A protein surface that mixes exposed hydrocarbon with charged side chains poses two problems at once: a binder must fit the nonpolar parts closely enough to displace water, and it must leave nearby charges either solvated or paired. Here that surface is a mostly helical site on an ECF-subfamily RNA polymerase sigma-70 factor from Algoriphagus. All structures and binding effects described here are computed predictions, not measurements.

The target sequence: MSTFQSTAHFEQVFKDNWELMYQSAYSKIGDQSIVEDMLQEIFIDIWQRRASLEIKSGIKGYLLTAVKYQVMRHFDELAKSRATRSDTLPESFYEEDIFGFDELYKEIEIAVEMLPARSQLIFRMSRLEGYSVDEIADKLKISPQTVHNQLSKSLKILRGELKHLAPALAIYLVA

The starting design, a 66-residue minibinder that meets the target with two helices: MSEERRRLREAKKELAKKLREYLEKSEKVKENGDDGDDDELDEAMDQLIDALIKYLQAYMRVKRAQ

Predicted starting complex, target first:
């Protein structure tokens, strides 16, 4: 049975969740026009699929995940315009991947990519490669205090960038 | 493969724990009407981020082993 039974129901669901979706996207993008276009695209996509769409994990979580997909897509397209491009992915891949590991991985990667260059390197060495503070300090020829300060700055930025993750993680872990 | 899958299950449990702790602290902050800076909420979010990264790394190890 599809989740949306009428136009009025669909419009009310979107209206009720607009502010949450907007804040989630705006915290990452910071441009009102881009975010509004993104939310309209989500509205149109879900509307077109409404007759067959079955949402198991809750409407709010589904909408937040859709926002995160569009945010990741936005930054992926910016990265592709500077490197090799491929535009040919089938629409069905998006439907199957909307709640998967790859979205969470891309969320983290996008947020880390936005860190200042020195902070990003140190964060990757510490959290992704497992180097200790002392090892990082040795390799980069800086003090351990500077490593701590850079990690603290990175976490401050990441907290702001990823605070919307909690609702999506709850839905992902249930699904 | 069972060792990688065991570590993945453990990382998923830790992620769920940190998520619950963050959500509980976030609700308490909202109930008190204090949406500003909160060191305990910030720490819970840092721990959630760390648990998420560890989970994603464990997942990649299982995926690569397949």
């Amino acid at each position: 049975m599809s989740t949306f039974q009428s136009t009025a129901h669909f419009e009310q669901v979107f209206k009720d969740n607009w502010e949450l979706m907007y804040q989630s996207a705006y915290s990452k993008i910071g441009d009102q026009s881009i975010v509004e276009d993104m939310l309209q695209e989500i509205f149109i996509d879900i509307w077109q699929r409404r007759a067959s769409l079955e949402i198991k994990s809750g409407i709010k979580g589904y909408l937040l995940t859709a926002v995160k997909y569009q945010v990741m897509r936005h930054f992926d397209e910016l990265a592709k315009s500077r490197a090799t491009r491929s535009d040919t992915l089938p629409e069905s891949f998006y439907e199957e991947d909307i709640f998967g590991f790859d979205e969470l991985y891309k969320e983290i990667e996008i947020a880390v990519e936005m860190l200042p260059a020195r902070s990003q390197l140190i964060f990757r060495m510490s959290r992704l490669e497992g180097y200790s503070v002392d090892e990082i300090a040795d390799k980069l020829k800086i003090s351990p205090q500077t490593v701590h300060n850079q990690l603290s700055k990175s976490l401050k930025i990441l907290r702001g960038e990823l605070k919307h993750l909690a609702p999506a993680l709850a839905i992902y872990l249930v699904a | 493969m069972s060792e990688e899958r065991r570590r993945l299950r453990e990382a998923k449990k830790e992620l769920a724990k940190k998520l619950r702790e963050y959500l509980e602290k976030s609700e308490k902050v909202k109930e008190n009407g204090d949406d500003g800076d909160d060191d305990e909420l910030d720490e819970a979010m840092d721990q959630l981020i760390d648990a998420l990264i560890k989970y994603l790394q464990a997942y990649m190890r299982v995926k690569r082993a397949q």

Each step makes its changes on the incumbent, the best design so far.

## Step 1: L56E/K63R

L56E/K63R gives a large predicted loss. On binder helix 2, Leu56 lies against target Phe101, Tyr105 and Ile108, while Lys63 has no consistent partner. The variant cannot be placed reliably, so its contacts are unknown, but burying a carboxylate among nonpolar side chains is a likely cost. The starting design remains the incumbent.

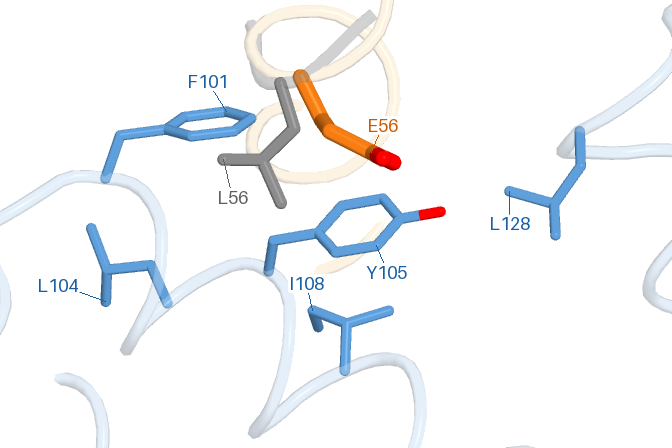
L56E laid onto the earlier pose near target Phe101, Tyr105 and Ile108, with the old side chain gray, the new one orange and target residues blue. Dashes in these pictures mark polar contacts in a single prediction; some don't hold up in repeat predictions, and the text doesn't count them.

## Step 2: D42K/L52P

With D42K/L52P, the design is predicted to bind far more weakly, and no dependable pose emerges. Binder Asp42 normally forms a salt bridge with target Arg159, and binder Leu52 touches target Ile108 and Leu169. Lysine reverses the charge, while proline lacks the backbone NH that a helix uses for hydrogen bonding. Either could explain the loss, and neither is kept.

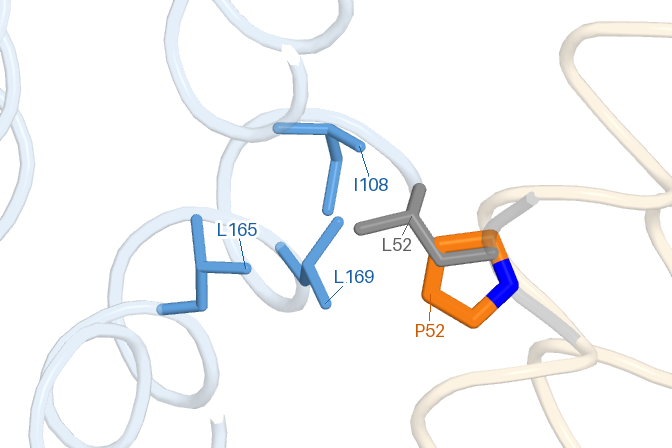
L52P laid onto the earlier pose, beside target Ile108, Leu165 and Leu169.

## Step 3: D46K/Y55S

D46K/Y55S makes a much poorer predicted binder. In the incumbent, Asp46 touches target Leu155 and pairs with Arg159, while binder Tyr55 rests on target Tyr172 and hydrogen-bonds to it. The variant's placement is uncertain, but lysine plausibly repels Arg159, and serine may be too short to reach Tyr172. Both changes are dropped.

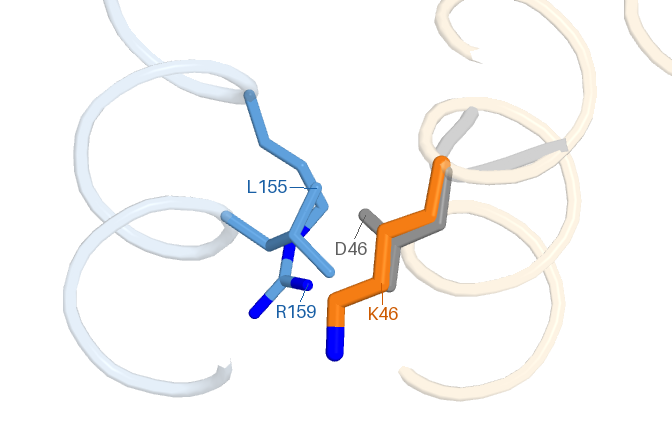
D46K laid onto the earlier pose, beside target Leu155 and Arg159.

## Step 4: K12Q/I53R

A large predicted loss follows K12Q/I53R, leaving the incumbent in place. Lys12, on binder helix 1, contacts target Leu173, and Ile53, on helix 2, sits against target Phe123 and Arg127. A new arginine beside Arg127 may bring both crowding and repulsion, although without a trustworthy pose or single changes the blame cannot be divided.

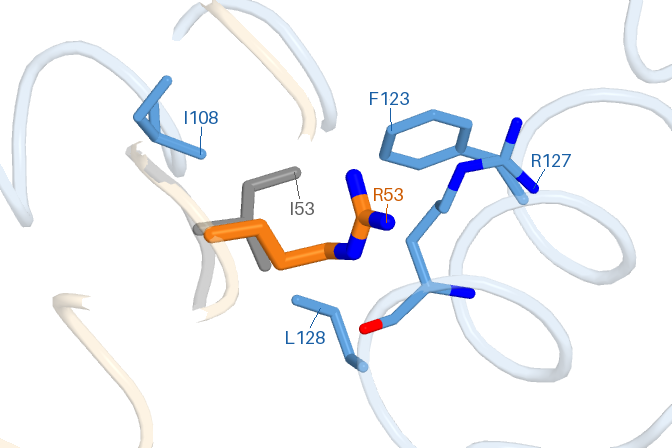
I53R laid onto the earlier pose, near target Phe123, Arg127 and Leu128.

## Step 5: L19Y/D46F

L19Y/D46F is predicted to bind much more weakly and is discarded. Binder Leu19 nestles against target Ala166, Leu169 and Ala170, where the small alanines allow a close approach that tyrosine may obstruct. Phenylalanine at binder position 46 also gives up the charge that pairs with target Arg159. Both explanations rest on the old contacts, since the new arrangement is unresolved.

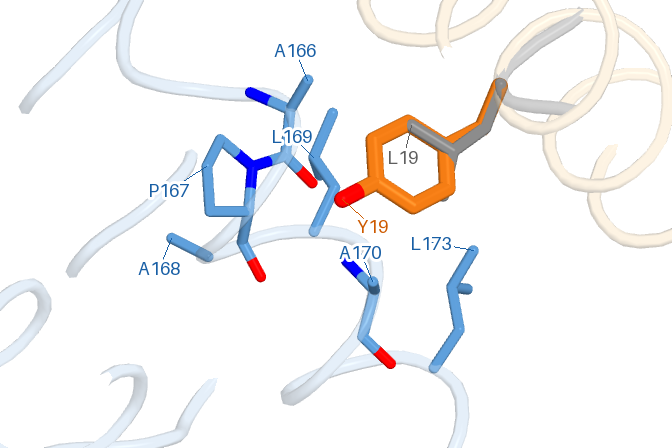
L19Y laid onto the earlier pose, near target Ala166, Leu169 and Ala170.

## Step 6: L19M/I53W

L19M/I53W yields a far poorer predicted binder, so the incumbent stands. Both binder positions stay hydrophobic, yet the variant has no well-defined pose. Tryptophan may be too bulky for the space beside target Phe123 and Arg127, or flexible methionine may fit less well than leucine around target Leu169.

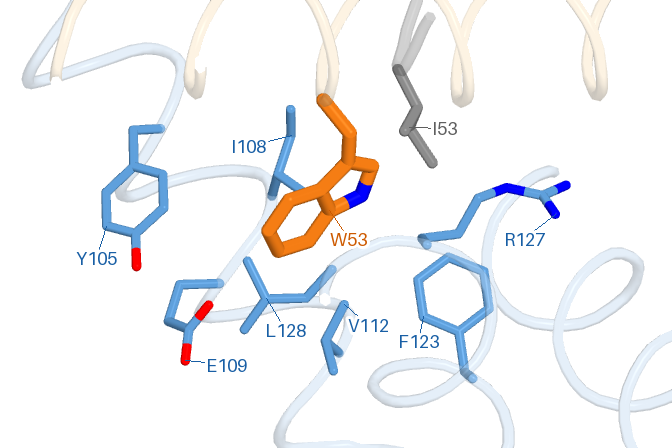
I53W with target Ile108, Phe123, Arg127 and Leu128.

## Step 7: I49V/Y59F

I49V/Y59F brings a large predicted loss and is not retained. Binder Ile49 contacts target Leu158, Arg159 and Leu162, and binder Tyr59 leans on target Phe101. The changes remove only a methylene group and a hydroxyl, yet the binder can no longer be positioned with confidence. Valine might leave a cavity, but the old contacts do not explain a loss this large.

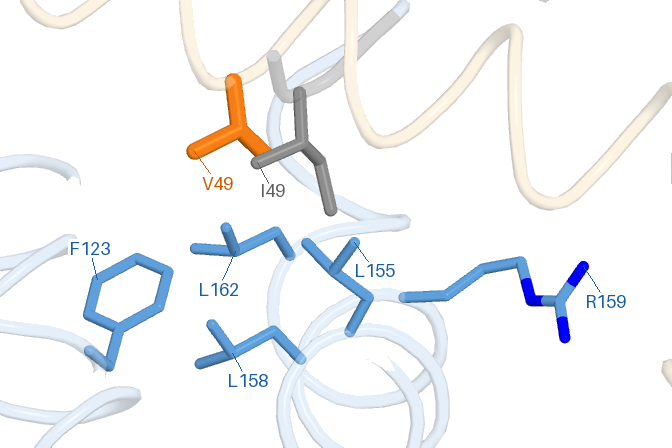
I49V with target Leu158, Arg159 and Leu162.

## Step 8: L48F

L48F is predicted to bind more tightly and becomes the incumbent. Leu48, on binder helix 2, only grazes target Leu169, whereas phenylalanine settles against both Leu169 and Ala166. The ring probably fills underused nonpolar space. Elsewhere, binder Arg5 gains a salt bridge with target Glu91, and binder Tyr55 loses its hydrogen bond and packing with target Tyr172. The gain belongs to this one change, though part of it may come through those adjustments.

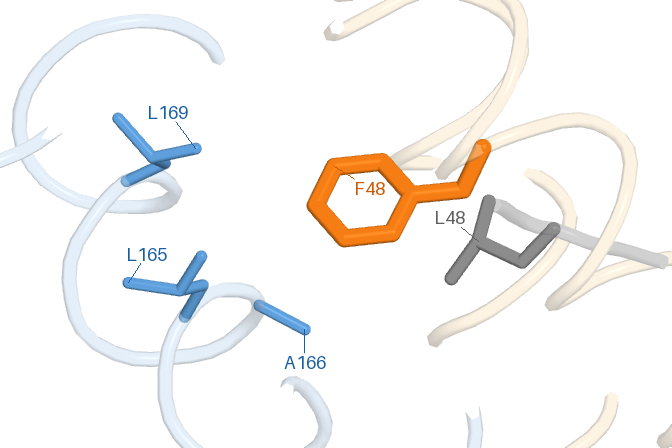
L48F with target Leu165, Ala166 and Leu169.

## Step 9: K12R/Y59E

K12R/Y59E gives a predicted gain, and both changes join L48F in the incumbent. Beforehand, binder Lys12 hydrogen-bonds to target Tyr172 and lies against it and Leu173; arginine merely brushes target Tyr69 and Leu173. Binder Tyr59 touches target Ile98 and Phe101, while glutamate keeps only Phe101. These sparser contacts do not explain the improvement, and neither change can be credited alone.

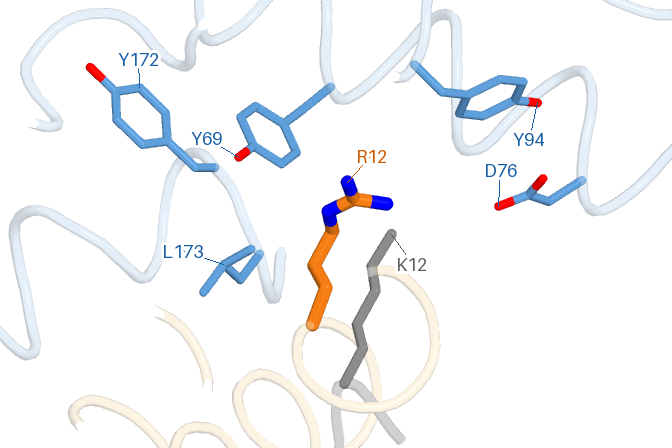
K12R with target Tyr69, Tyr172 and Leu173.

## Step 10: M45F

M45F produces a large predicted loss and is set aside. Met45, on binder helix 2, contacts target Arg159 and Leu162, and phenylalanine adds Leu158. Binder Leu23 and Ile53 also gain contacts. However, binder Asp46 stops packing against target Arg159, and binder Ile49 loses target Leu158 and Arg159. The rigid ring seems to make its own contacts at the expense of well-fitted neighbors.

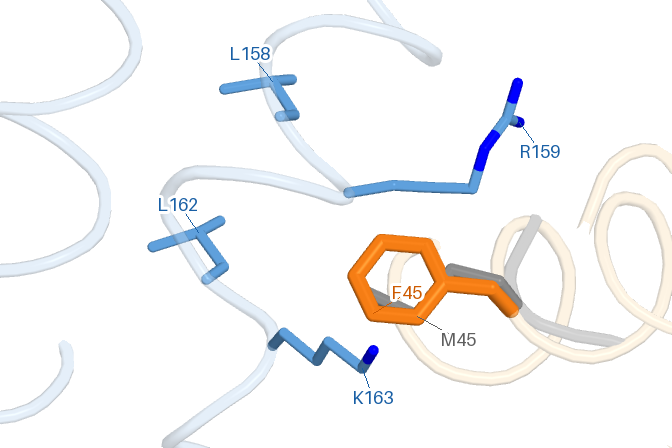
M45F with target Leu158, Arg159 and Leu162, the old binder laid onto the new pose.

## Step 11: A16G/K63R

A16G/K63R leaves predicted binding about the same, so the incumbent is retained. On binder helix 1, glycine loses most of Ala16's contact with target Leu173. Binder Lys63 by now touches target Phe101 and pairs with Asp102; arginine preserves both and adds a salt bridge to Asp97. The changes may offset each other, or each may matter little. This tolerance points to L56E as the likelier problem in step 1.

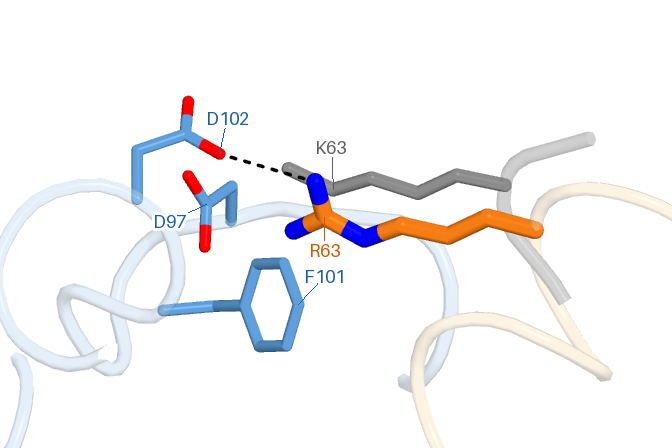
K63R with target Asp97, Phe101 and Asp102.

## Step 12: L19I/I53T

L19I/I53T is a poorer predicted binder and is not carried forward. Binder Ile19 keeps target Leu169, Ala170 and Leu173 but misses Ala166 and Val174, which leucine reaches. Binder Thr53 touches target Arg127 and Leu128 as well as Phe123, the incumbent isoleucine's partner. Further away, packing on target Arg159 thins and the salt bridge to target Asp102 disappears. Altered branching at 19 or a hydroxyl in nonpolar surroundings at 53 could be responsible.

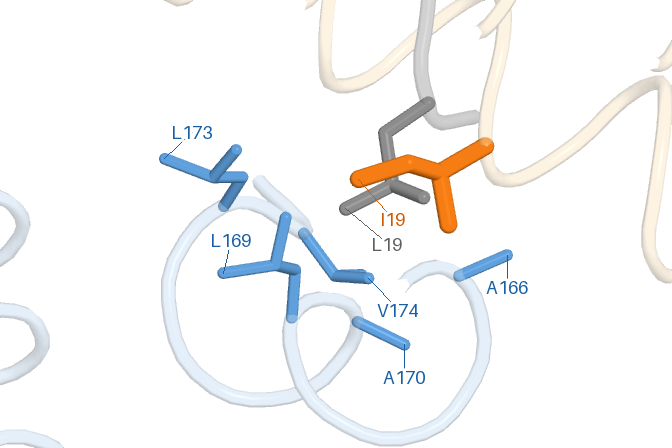
L19I with target Ala166, Leu169, Ala170, Leu173 and Val174.

## Step 13: S26E/M45F

S26E/M45F is predicted to bind far more weakly, and the incumbent holds. Ser26, on binder helix 1, has no stable partner, and glutamate scarcely reaches target Lys163. Binder Phe45 adds Lys163 to methionine's contacts, but binder Asp46 and Ile49 lose the same packing as in step 10, suggesting that the ring is again the cause.

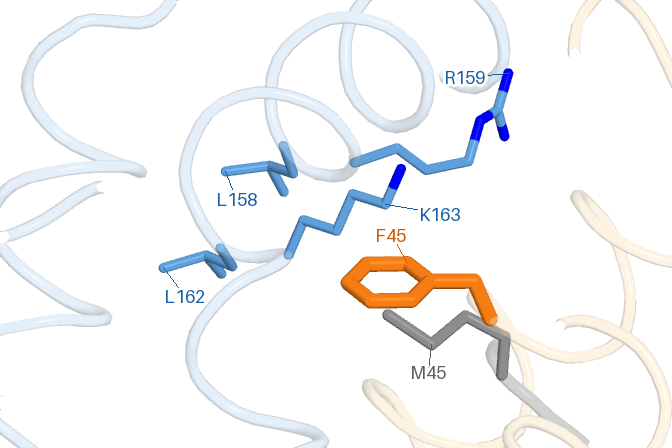
M45F with target Arg159, Leu162 and Lys163.

## Step 14: A16G/M45F

For A16G/M45F, the predicted loss is large, and neither change stays. Binder Gly16 lets go of target Leu173, and binder Phe45 keeps target Arg159 but loses Leu162. Binder Asp46 again stops packing on Arg159. Since A16G is tolerated alongside K63R and M45F is costly alone, phenylalanine is the probable cause.

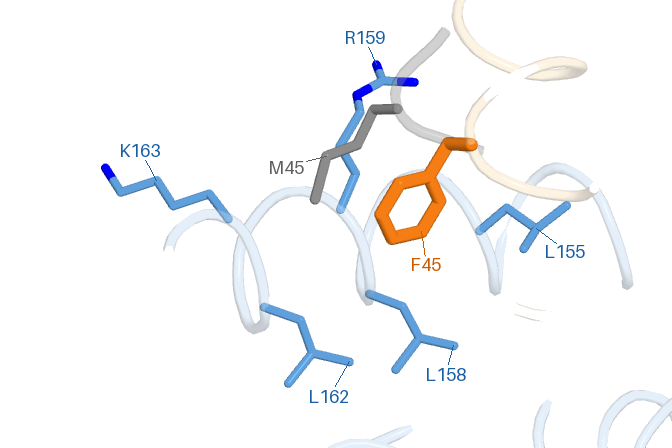
M45F with target Leu155, Arg159 and Leu162.

## Step 15: R9E/R12K

R9E/R12K is predicted to bind more weakly, so the incumbent remains. On binder helix 1, Arg9 forms a salt bridge with target Glu91, whereas glutamate finds no lasting partner. Binder Lys12 meets target Phe93 in place of arginine's glancing contacts with Tyr69 and Leu173. The pose shifts, separating binder Arg5 from target Glu95, Leu15 from Leu173, and Leu19 from Ala170. Charge repulsion at this acidic patch is a reasonable inference, though R9E is not tested alone.

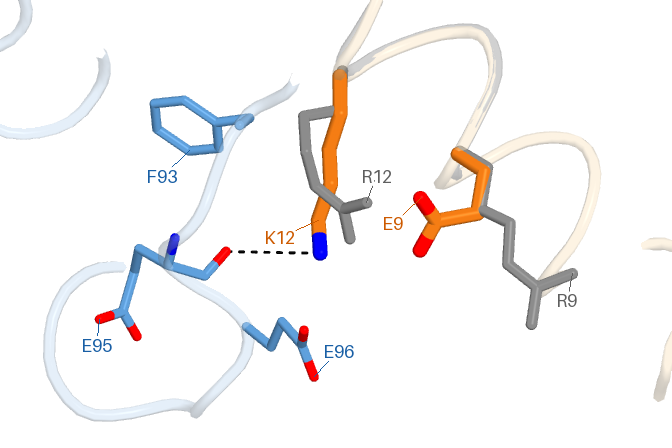
R9E/R12K with target Phe93, Glu95 and Glu96, the old binder laid onto the new pose.

## The resulting design

The best design overall is the one from step 9, carrying K12R/L48F/Y59E. It is a far better predicted binder than the start, and its interface is modelled with confidence.

Its sequence: MSEERRRLREARKELAKKLREYLEKSEKVKENGDDGDDDELDEAMDQFIDALIKYLQAEMRVKRAQ

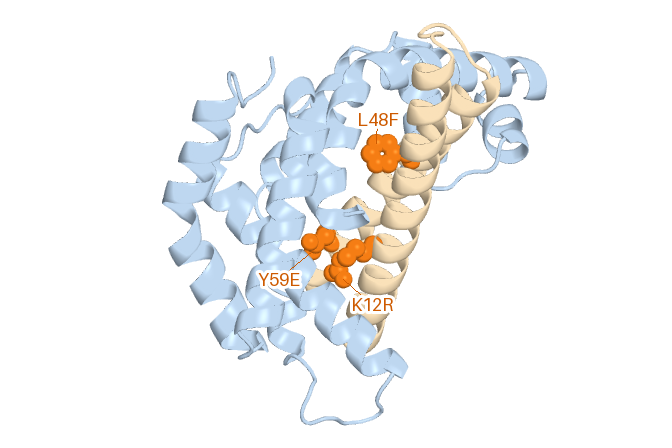
The whole final complex, with the target pale blue, the binder pale orange and the side chains changed by K12R/L48F/Y59E as orange spheres.

## What this target wants

The predictions favor a closely fitted nonpolar core. On binder helix 1, Leu15, Ala16 and Leu19 cover the target stretch from Ala166 to Val174. On helix 2, Met45 and Ile49 meet the surface around target Leu162, Ile53 meets target Phe123, and Leu52 and Leu56 cover target Leu104 and Ile108. These positions appear to suit nonaromatic hydrophobic side chains of their present shapes. Position 48 benefits from an aromatic ring against target Ala166 and Leu169, the only predicted gain traced to a single change.

Around that core, the favored design matches charges. Binder Asp42 and Asp46 pair with target Arg159, and binder Asp50 with target Arg127. Binder Arg5 and Arg9 face target Glu95 and Glu91, and either lysine or arginine at binder position 63 reaches target Asp102. Binder Arg12 and Glu59 are favored together, for reasons the contacts leave open.

The predictions argue most directly against phenylalanine at binder position 45. With less certainty, because those changes come in pairs, they discourage charged or polar side chains in the core, proline within helix 2, bulky rings at 19 and 53, and reversal of paired charges. Added bulk appears useful only where there is room for it beside the core's existing packing.